The binder covers a patch of a Crp/Fnr family transcriptional regulator from Listeria where strands lie beside a helix and a loop, mixing hydrophobic side chains with charged ones. The binder is a nanobody, numbered sequentially along its chain, as is the target. Every structure and outcome here is a model's prediction, plausible perhaps, but never measured.

Target: MYHDWPEMTFSEKQEIEFHCTNHFFIIRKGIIAMESKAGTVIDYLTVGDLIVTNLLDANIIFYAKTEVRLEKRELRETSLGNSTNVYNRLMLERLDEYKSAAPARVGLCLKRLATKFGTPTEKGTQIIPAFTQYDLANYCNLKREYVSLLLRNLVDAGVIRVRPKPWLVLNMDKLDDYILKNGF

Starting nanobody: QVQLVESGGGSVQAGGSLRLSCAASGNINSFVTVGWFRQAPGKEREGVAALNLIVEEPYYADSVKGRFTVSLDNAKNTVYLQMNSLKPEDTALYYCAADNLLNVKPVLSPRYFDYWGQGTQVTVSA

This is the structural model for those sequences.
């Protein structure tokens, strides 16, 4: 039996308010910024990602970075066993990353984007969709100008290629080595 | 912490079937994704199938699609991999893995999974 799931659409820069309990959402189009109330980007979400608002603090804010389409599905009781560990682990990882020195933090945030959105190619891991330096700066909680400088260092070290877009991580092991060398 | 234990491996002739089990010592629903991986001698570990426990929808590698089925038995706290129409190239050590991958079609790479079983051997003879 086939079922067409309800869809919700949002314009670029629109705050997404979730008024439904006992539902989860699947991103079918676009990018969502998941932010703290203070405006820190916790994570970037895109096509295929799940949003399970029942497992999140009500003060987590969602913004459409692009035009967004969400599929809305009922959260079954058996699925409620997926605990706060999912989001608590994310929050703790982000807190730990924010303690890192700025060069390592940029590397860590790039690694998260490459891990989550990366597509393997012959030349490296291509980050799709194309993120901007502003997107990375908000993710790193750094000024864009500083991120621009730190990205140039990564390019000079042969870790990434930023032109043309989308960004390409040339070697994930080199990115890991850069993070380790610069993080402490 | 939750431990994963695979069972049900063995030897079978081509065209045969086997059913692997992945039993969790704790609540398996503490994970979002349960995946099956395999590693043949001299090869890299590869993803075979996964079940997202929130969406309750499976995902399969192209090489096994239509032949393998993944399912969950909540009462037994166990994920199954039913392997039908087995081929000699399916011979491998099969691993159950779990993690909190919040995506309907996750990249099945070993580096994204922190929780692993010990593996169970599947041998398919020509």
């Amino acid at each position: 039996m086939y079922h067409d799931w309800p869809e919700m659409t949002f314009s670029e820069k629109q705050e997404i308010e979730f008024h439904c309990t006992n539902h989860f959402f699947i991103i079918r189009k676009g990018i969502i910024a998941m932010e703290s109330k203070a405006g820190t980007v916790i994570d970037y979400l895109t096509v295929g990602d799940l949003i399970v608002t029942n497992l999140l603090d009500a003060n987590i804010i969602f913004y459409a970075k692009t035009e967004v389409r969400l599929e809305k599905r009922e959260l079954r009781e058996t699925s409620l066993g997926n605990s706060t560990n999912v989001y608590n682990r994310l929050m703790l990882e982000r807190l730990d990353e924010y303690k890192s020195a700025a060069p390592a933090r940029v590397g860590l945030c790039l690694k998260r984007l490459a891990t989550k959105f990366g597509t393997p190619t012959e030349k490296g891991t291509q980050i799709i969709p194309a993120f901007t330096q502003y997107d990375l700066a908000n993710y790193c909680n750094l000024k864009r100008e500083y991120v621009s400088l730190l990205l140039r260092n990564l390019v000079d070290a042969g870790v990434i290629r930023v032109r043309p877009k989308p960004w390409l991580v040339l070697n994930m092991d080199k990115l890991d080595d850069y993070i380790l060398k610069n993080g402490f | 912490q939750v431990q994963l234990v695979e069972s049900g491996g063995g030897s079978v002739q081509a065209g045969g079937s086997l059913r692997l089990s992945c039993a969790a010592s704790g609540n398996i629903n503490s994970f979002v994704t349960v995946g099956w991986f395999r590693q043949a001698p001299g090869k890299e570990r590869e993803g075979v199938a996964a079940l997202n426990l929130i969406v309750e929808e499976p995902y399969y590698a192209d090489s096994v699609k239509g032949r393998f089925t993944v399912s969950l038995d909540n009462a037994k706290n166990t994920v199954y991999l039913q392997m039908n129409s087995l081929k000699p190239e399916d011979t491998a050590l099969y691993y159950c893995a779990a993690d909190n991958l919040l995506n309907v079609k996750p990249v099945l790479s070993p580096r994204y999974f922190d929780y692993w079983g010990q593996g169970t051997q599947v041998t398919v003879s020509a």

At the start, the binder's CDR1 meets the target's Asn82 and Val86, CDR2 lies over the strand residues Phe24 and Leu50, and CDR3 reaches from Gly48 to Arg89 on the helix. Each round alters the working design, the best so far.

Problem: What does leucine in place of Val32, in the binder's CDR1, do?

Solution: The variant ranks worse. Val32 rests against Val86 on the target's helix, whereas with leucine the model cannot place the binder reliably. The longer side chain may fit poorly, though no new contacts are available to confirm it.

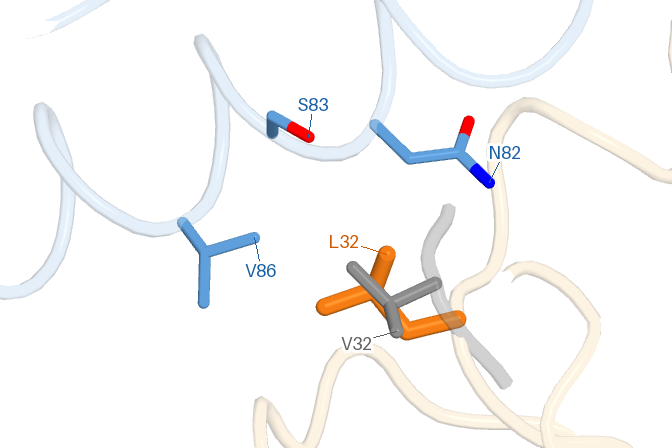
Leucine in place of Val32 near the target's Asn82 and Val86, with the old side chain gray, the new one orange and target residues blue. Only one of the repeated predictions is pictured each time, with dashes for its possible hydrogen bonds; the discussion ignores those that don't recur across predictions.

Problem: How does valine in place of Ile54, in CDR2, fare?

Solution: It is a far poorer predicted binder. Ile54 nestles against the target's Phe24, Leu50 and Asn82, and its backbone hydrogen bonds to Ser79. Valine gives no dependable pose. It is only one carbon smaller, which suggests that this hydrophobic spot needs to be filled closely.

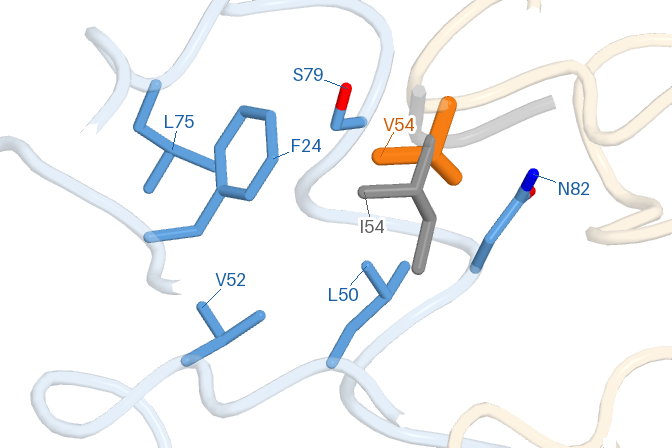
Valine in place of Ile54, with the target's Phe24, Leu50 and Asn82.

Problem: What follows from glycine in place of Asn103, in CDR3?

Solution: This is predicted to weaken binding greatly. Asn103 lies against the target's Gly48 and hydrogen bonds to Asp49. With glycine, the binder's position becomes uncertain, perhaps because the polar side chain is gone and the loop is more flexible.

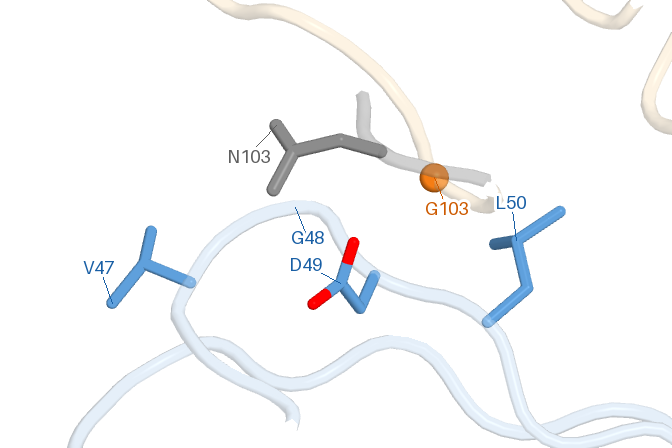
Glycine in place of Asn103, beside the target's Gly48 and Asp49.

Problem: How does the binder respond to histidine in place of Ile54?

Solution: It ranks worse, and the model settles on no clear arrangement. A flat, polar ring is probably an imperfect substitute for isoleucine against the target's Phe24 and Leu50.

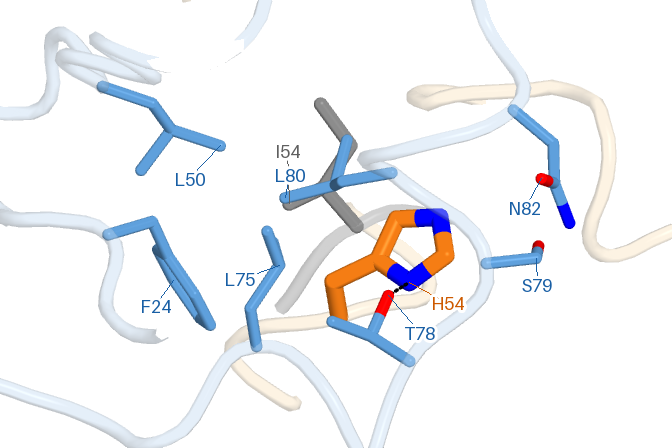
Histidine in place of Ile54, near the target's Phe24, Leu50 and Ser79.

Problem: And threonine in place of Ile54?

Solution: By the model, the variant is much less likely to bind, and its pose is unreliable. Threonine branches like isoleucine, but it is shorter and presumably brings a hydroxyl into greasy surroundings.

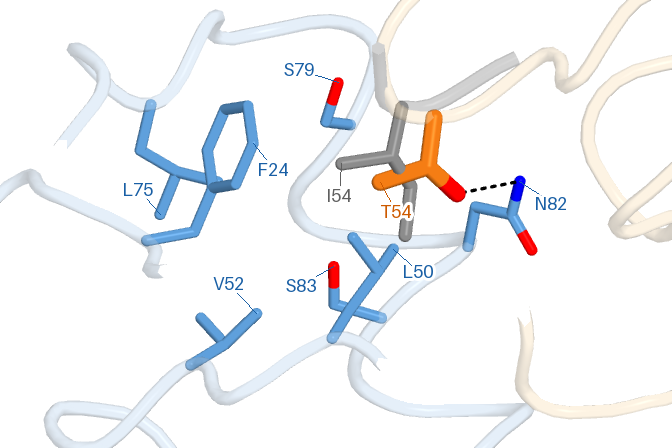
Threonine in place of Ile54, with the target's Phe24, Leu50 and Val52.

Problem: What about glutamine in place of Ile54?

Solution: It ranks far worse, again without a trustworthy pose. Glutamine has length but ends in a polar amide, so reach alone seems insufficient to replace isoleucine's hydrophobic contact.

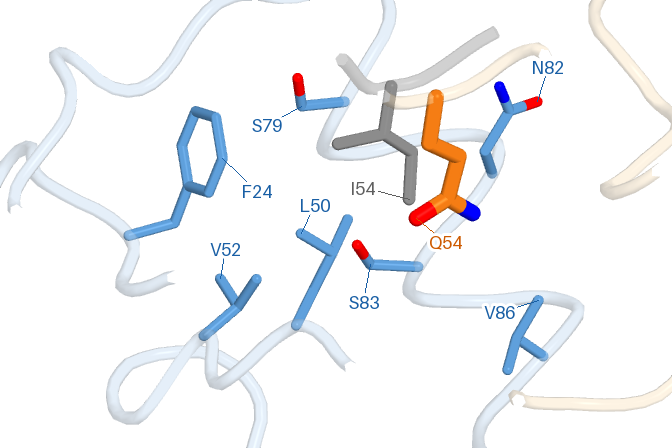
Glutamine in place of Ile54, among the target's Phe24, Leu50 and Asn82.

Problem: What happens in CDR2 with serine in place of Leu53, serine in place of Ile54 and proline in place of Glu56?

Solution: The combination is a poorer predicted binder, with no clear placement. Leu53 only grazes the target's Ser79, but Ile54 covers the hydrophobic patch, and Glu56 forms a salt bridge with Arg76 and a hydrogen bond to Thr78. The changes cannot be judged separately, and the old contacts do not explain why the drop is smaller than for valine at 54 alone.

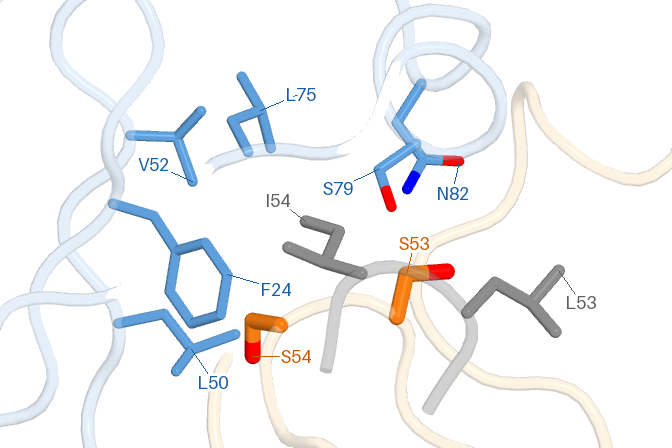
Serines in place of Leu53 and Ile54, laid onto the earlier design's pose near the target's Phe24, Leu50 and Ser79.

Problem: What does phenylalanine in place of Asn100, in CDR3, do?

Solution: It is predicted to strengthen binding. Asn100 touches only the target's Val86, while the ring lies against Asn85, Val86 and Arg89. A larger hydrophobic side chain probably covers this helix face better, including the hydrocarbon stem of the arginine. Phe100 enters the working design.

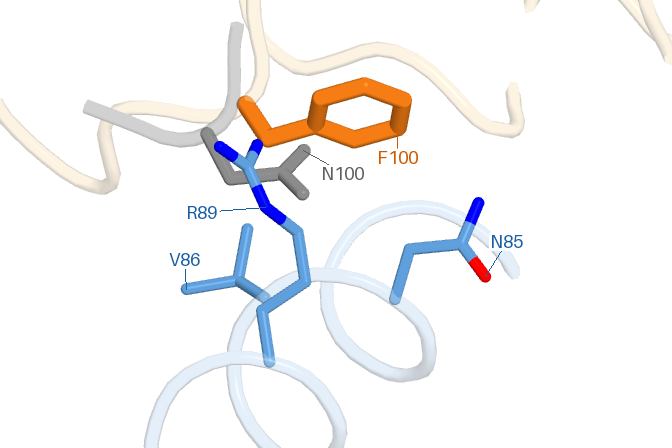
Phenylalanine in place of Asn100, with the target's Asn85, Val86 and Arg89.

Problem: How does phenylalanine in place of Val55, in CDR2, fare?

Solution: The variant ranks worse. Val55 touches the target's Phe24 and Leu50. Phenylalanine also reaches Ile26 and Gly48 and makes a backbone hydrogen bond to Arg73, but the binder shifts. Although new salt bridges form, the binder's Phe100 leaves the target's Val86, and its Leu102 loses both Tyr87 and a backbone hydrogen bond to Leu50. Bulk here seems to gain local contact at CDR3's expense.

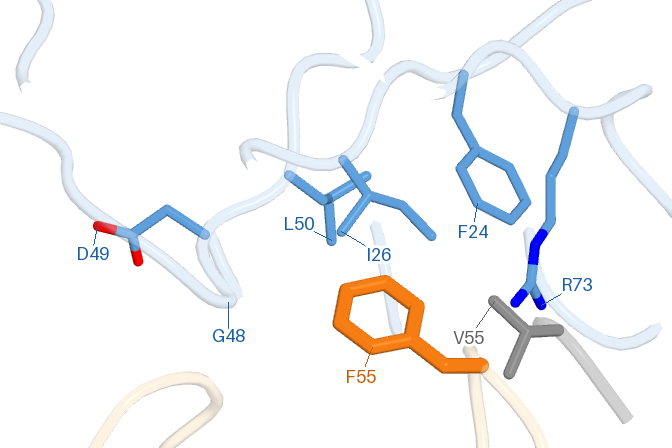
Phenylalanine in place of Val55, over the target's Phe24, Ile26, Gly48 and Leu50.

Problem: What comes of serine in place of Phe31, serine in place of Leu53 and valine in place of Asn103?

Solution: The design is less likely to bind, by the model. Position 31 in CDR1 loses its backbone hydrogen bond to the target's Asn82, while position 53 stays marginal. Val103 touches Asp49 but cannot reproduce asparagine's hydrogen bonds to that residue and the Gly48 backbone. The binder's Asn29 and Ile54 also lose their hold on Asn82. These losses may all contribute, so no single change takes the blame.

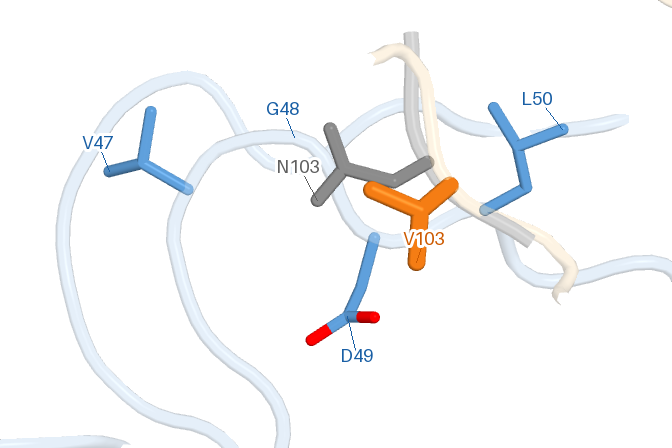
Valine in place of Asn103, next to the target's Gly48 and Asp49.

Problem: What is the effect of valine in place of Leu102, in CDR3?

Solution: It is predicted to weaken binding. Leu102 spans the target's Leu50, Val86 and Tyr87 and pairs backbone to backbone with Leu50. Valine touches just Asp49 and Val86, and salt bridges gained elsewhere do not make up the difference. Leucine's reach appears necessary to bridge strand and helix.

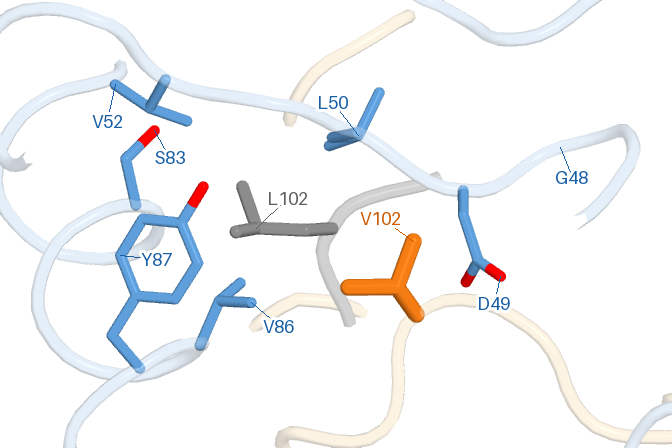
Valine in place of Leu102, with the target's Asp49, Leu50, Val86 and Tyr87.

Problem: How does serine in place of Asn29, in CDR1, turn out?

Solution: It is a better predicted binder. Asn29 makes a backbone hydrogen bond with the target's Asn82, whereas serine sits against that residue. CDR2 gains contact with Asn82 and hydrogen bonds to Thr78 and Ser79, while Phe100 slips off Asn85 and Val86. The smaller residue may let the binder settle against the target's loop, but this mixed exchange offers no clear explanation. Ser29 joins Phe100 in the working design.

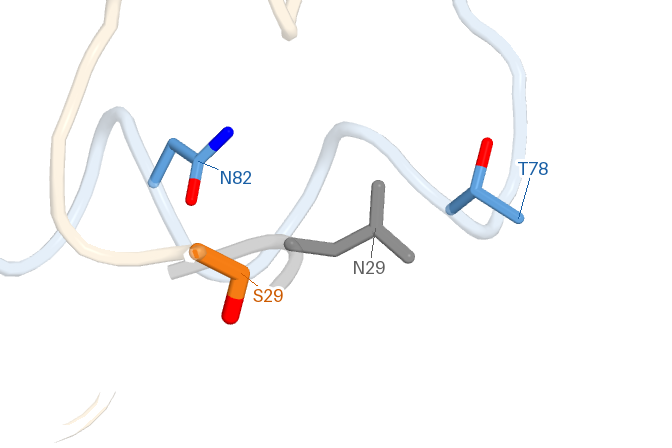
Serine in place of Asn29, near the target's Thr78 and Asn82.

Problem: What does aspartate in place of Val55 do?

Solution: The variant ranks far worse. Valine's contact with the target's Phe24 and Leu50 gives way to an uncertain pose. Burying a charge against these hydrophobic residues is probably costly, even with Arg73 nearby.

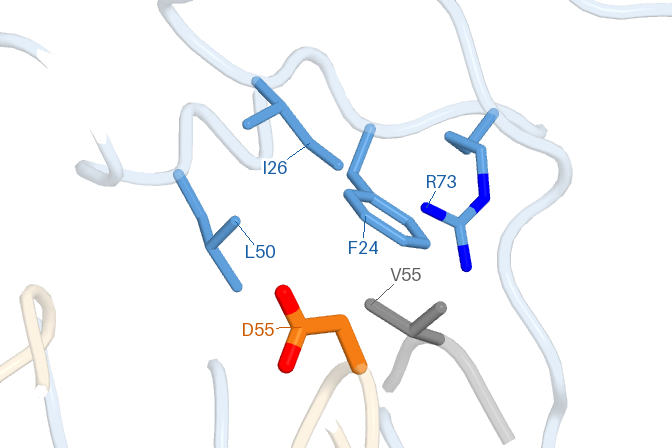
Aspartate in place of Val55, with the target's Phe24, Leu50 and Arg73.

Problem: What happens with tryptophan in place of Phe31, glycine in place of Asn52 and glycine in place of Phe100?

Solution: The model finds this design much less likely to bind and cannot position it with confidence. The binder's Phe31 and Asn52 only brush the target's Asn82 and Leu50, respectively, while Phe100 leans on Arg89. Losing that ring is a plausible cause, but so are added bulk in CDR1 and looser loops.

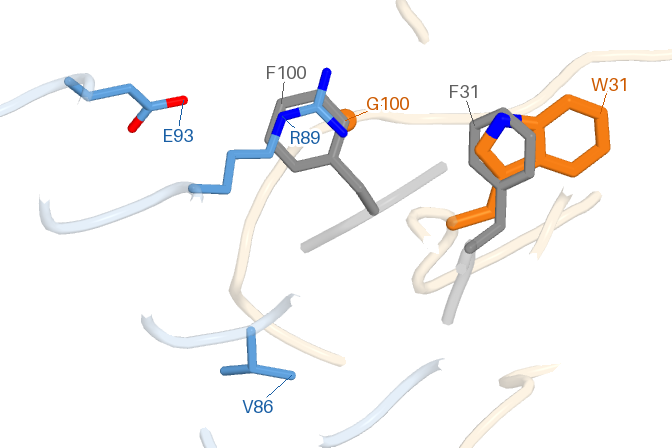
Glycine in place of Phe100 and tryptophan in place of Phe31, with the target's Val86, Arg89 and Glu93.

Problem: What follows from alanine in place of Val55, leucine in place of Phe100 and isoleucine in place of Val104?

Solution: Together they rank better. Ala55 keeps the target's Phe24, gives up Leu50 and adds a backbone hydrogen bond to Arg73. Leu100 touches Asn85, Val86 and Arg89, where Phe100 reaches only Arg89. Ile104, in CDR3, keeps the backbone bond with Gly48 and also rests against it. The binder's Glu57 and Asp99 gain salt bridges to the target's Arg28 and Arg89, respectively, though CDR2's bonds to Thr78 and Ser79 disappear. The credit belongs to the set, and all three changes enter the working design.

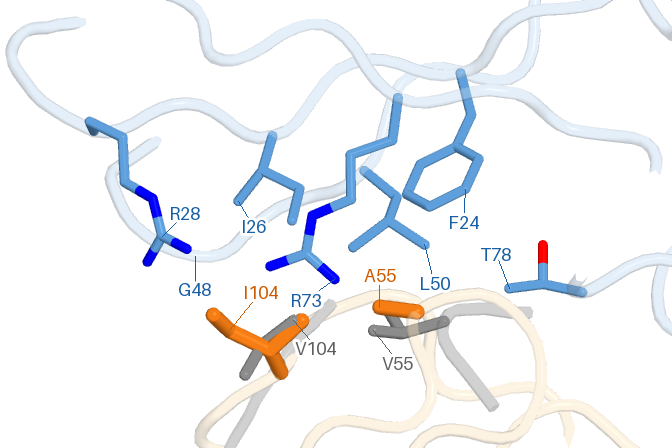
Alanine in place of Val55 and isoleucine in place of Val104, with the target's Phe24, Gly48 and Arg73.

Problem: How does proline in place of Ser29 fare?

Solution: It is a poorer predicted binder. In the working design, Ser29 now shares a backbone hydrogen bond with the target's Asn82, which proline scarcely touches. Proline has no backbone NH and restricts the loop's shape, either of which could explain the loss. The binder's Leu100 also leaves the target's Asn85, and new contacts elsewhere do not compensate.

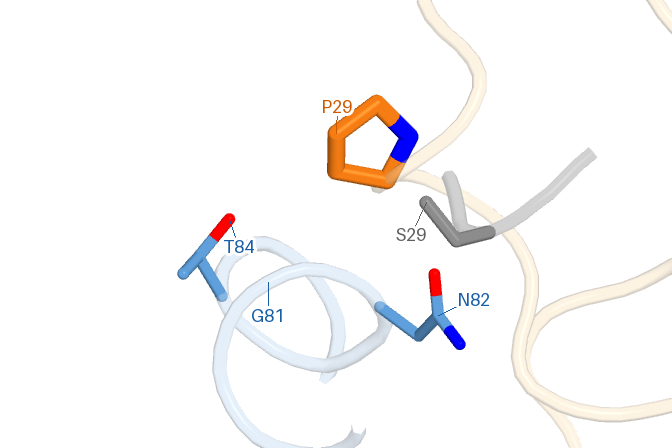
Proline in place of Ser29 near the target's Gly81 and Asn82, with the old binder laid onto the new pose.

The best design overall is that of round 15, carrying Ser29, Ala55, Leu100 and Ile104. It ranks far better than the start, with moderate confidence in its predicted interface.

Final nanobody: QVQLVESGGGSVQAGGSLRLSCAASGNISSFVTVGWFRQAPGKEREGVAALNLIAEEPYYADSVKGRFTVSLDNAKNTVYLQMNSLKPEDTALYYCAADLLLNIKPVLSPRYFDYWGQGTQVTVSA

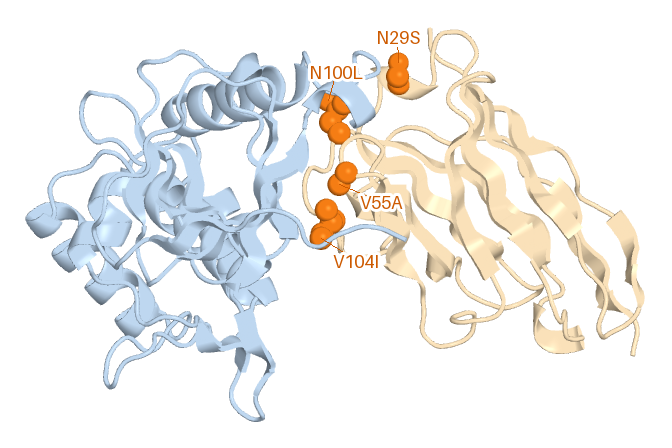
The final complex, with the target pale blue, the binder pale orange and side chains that differ from the start as orange spheres.

For this target, the predictions favor closely fitted hydrophobic side chains. These are isoleucine at binder position 54 against the target's Phe24 and Leu50, leucine at 102 between Leu50 and the helix, and leucine or phenylalanine at 100 beside Val86 and Arg89. Position 55 appears to suit a small nonpolar residue, 32 suits valine, and 104 accepts valine or isoleucine at the target's Gly48.

Around that core, the favored design has serine at 29 by the target's Asn82 and asparagine at 103 hydrogen bonding to Asp49. The binder's Glu57 pairs with the target's Arg28 and Arg73, despite the like charge of nearby Glu71, while its Asp99 and Asp114 pair with Arg89, although these acids are never varied. The predictions argue against shorter or polar residues at 54, a large ring or negative charge at 55, a shorter side chain at 102, glycine at 103, leucine at 32 and proline at 29.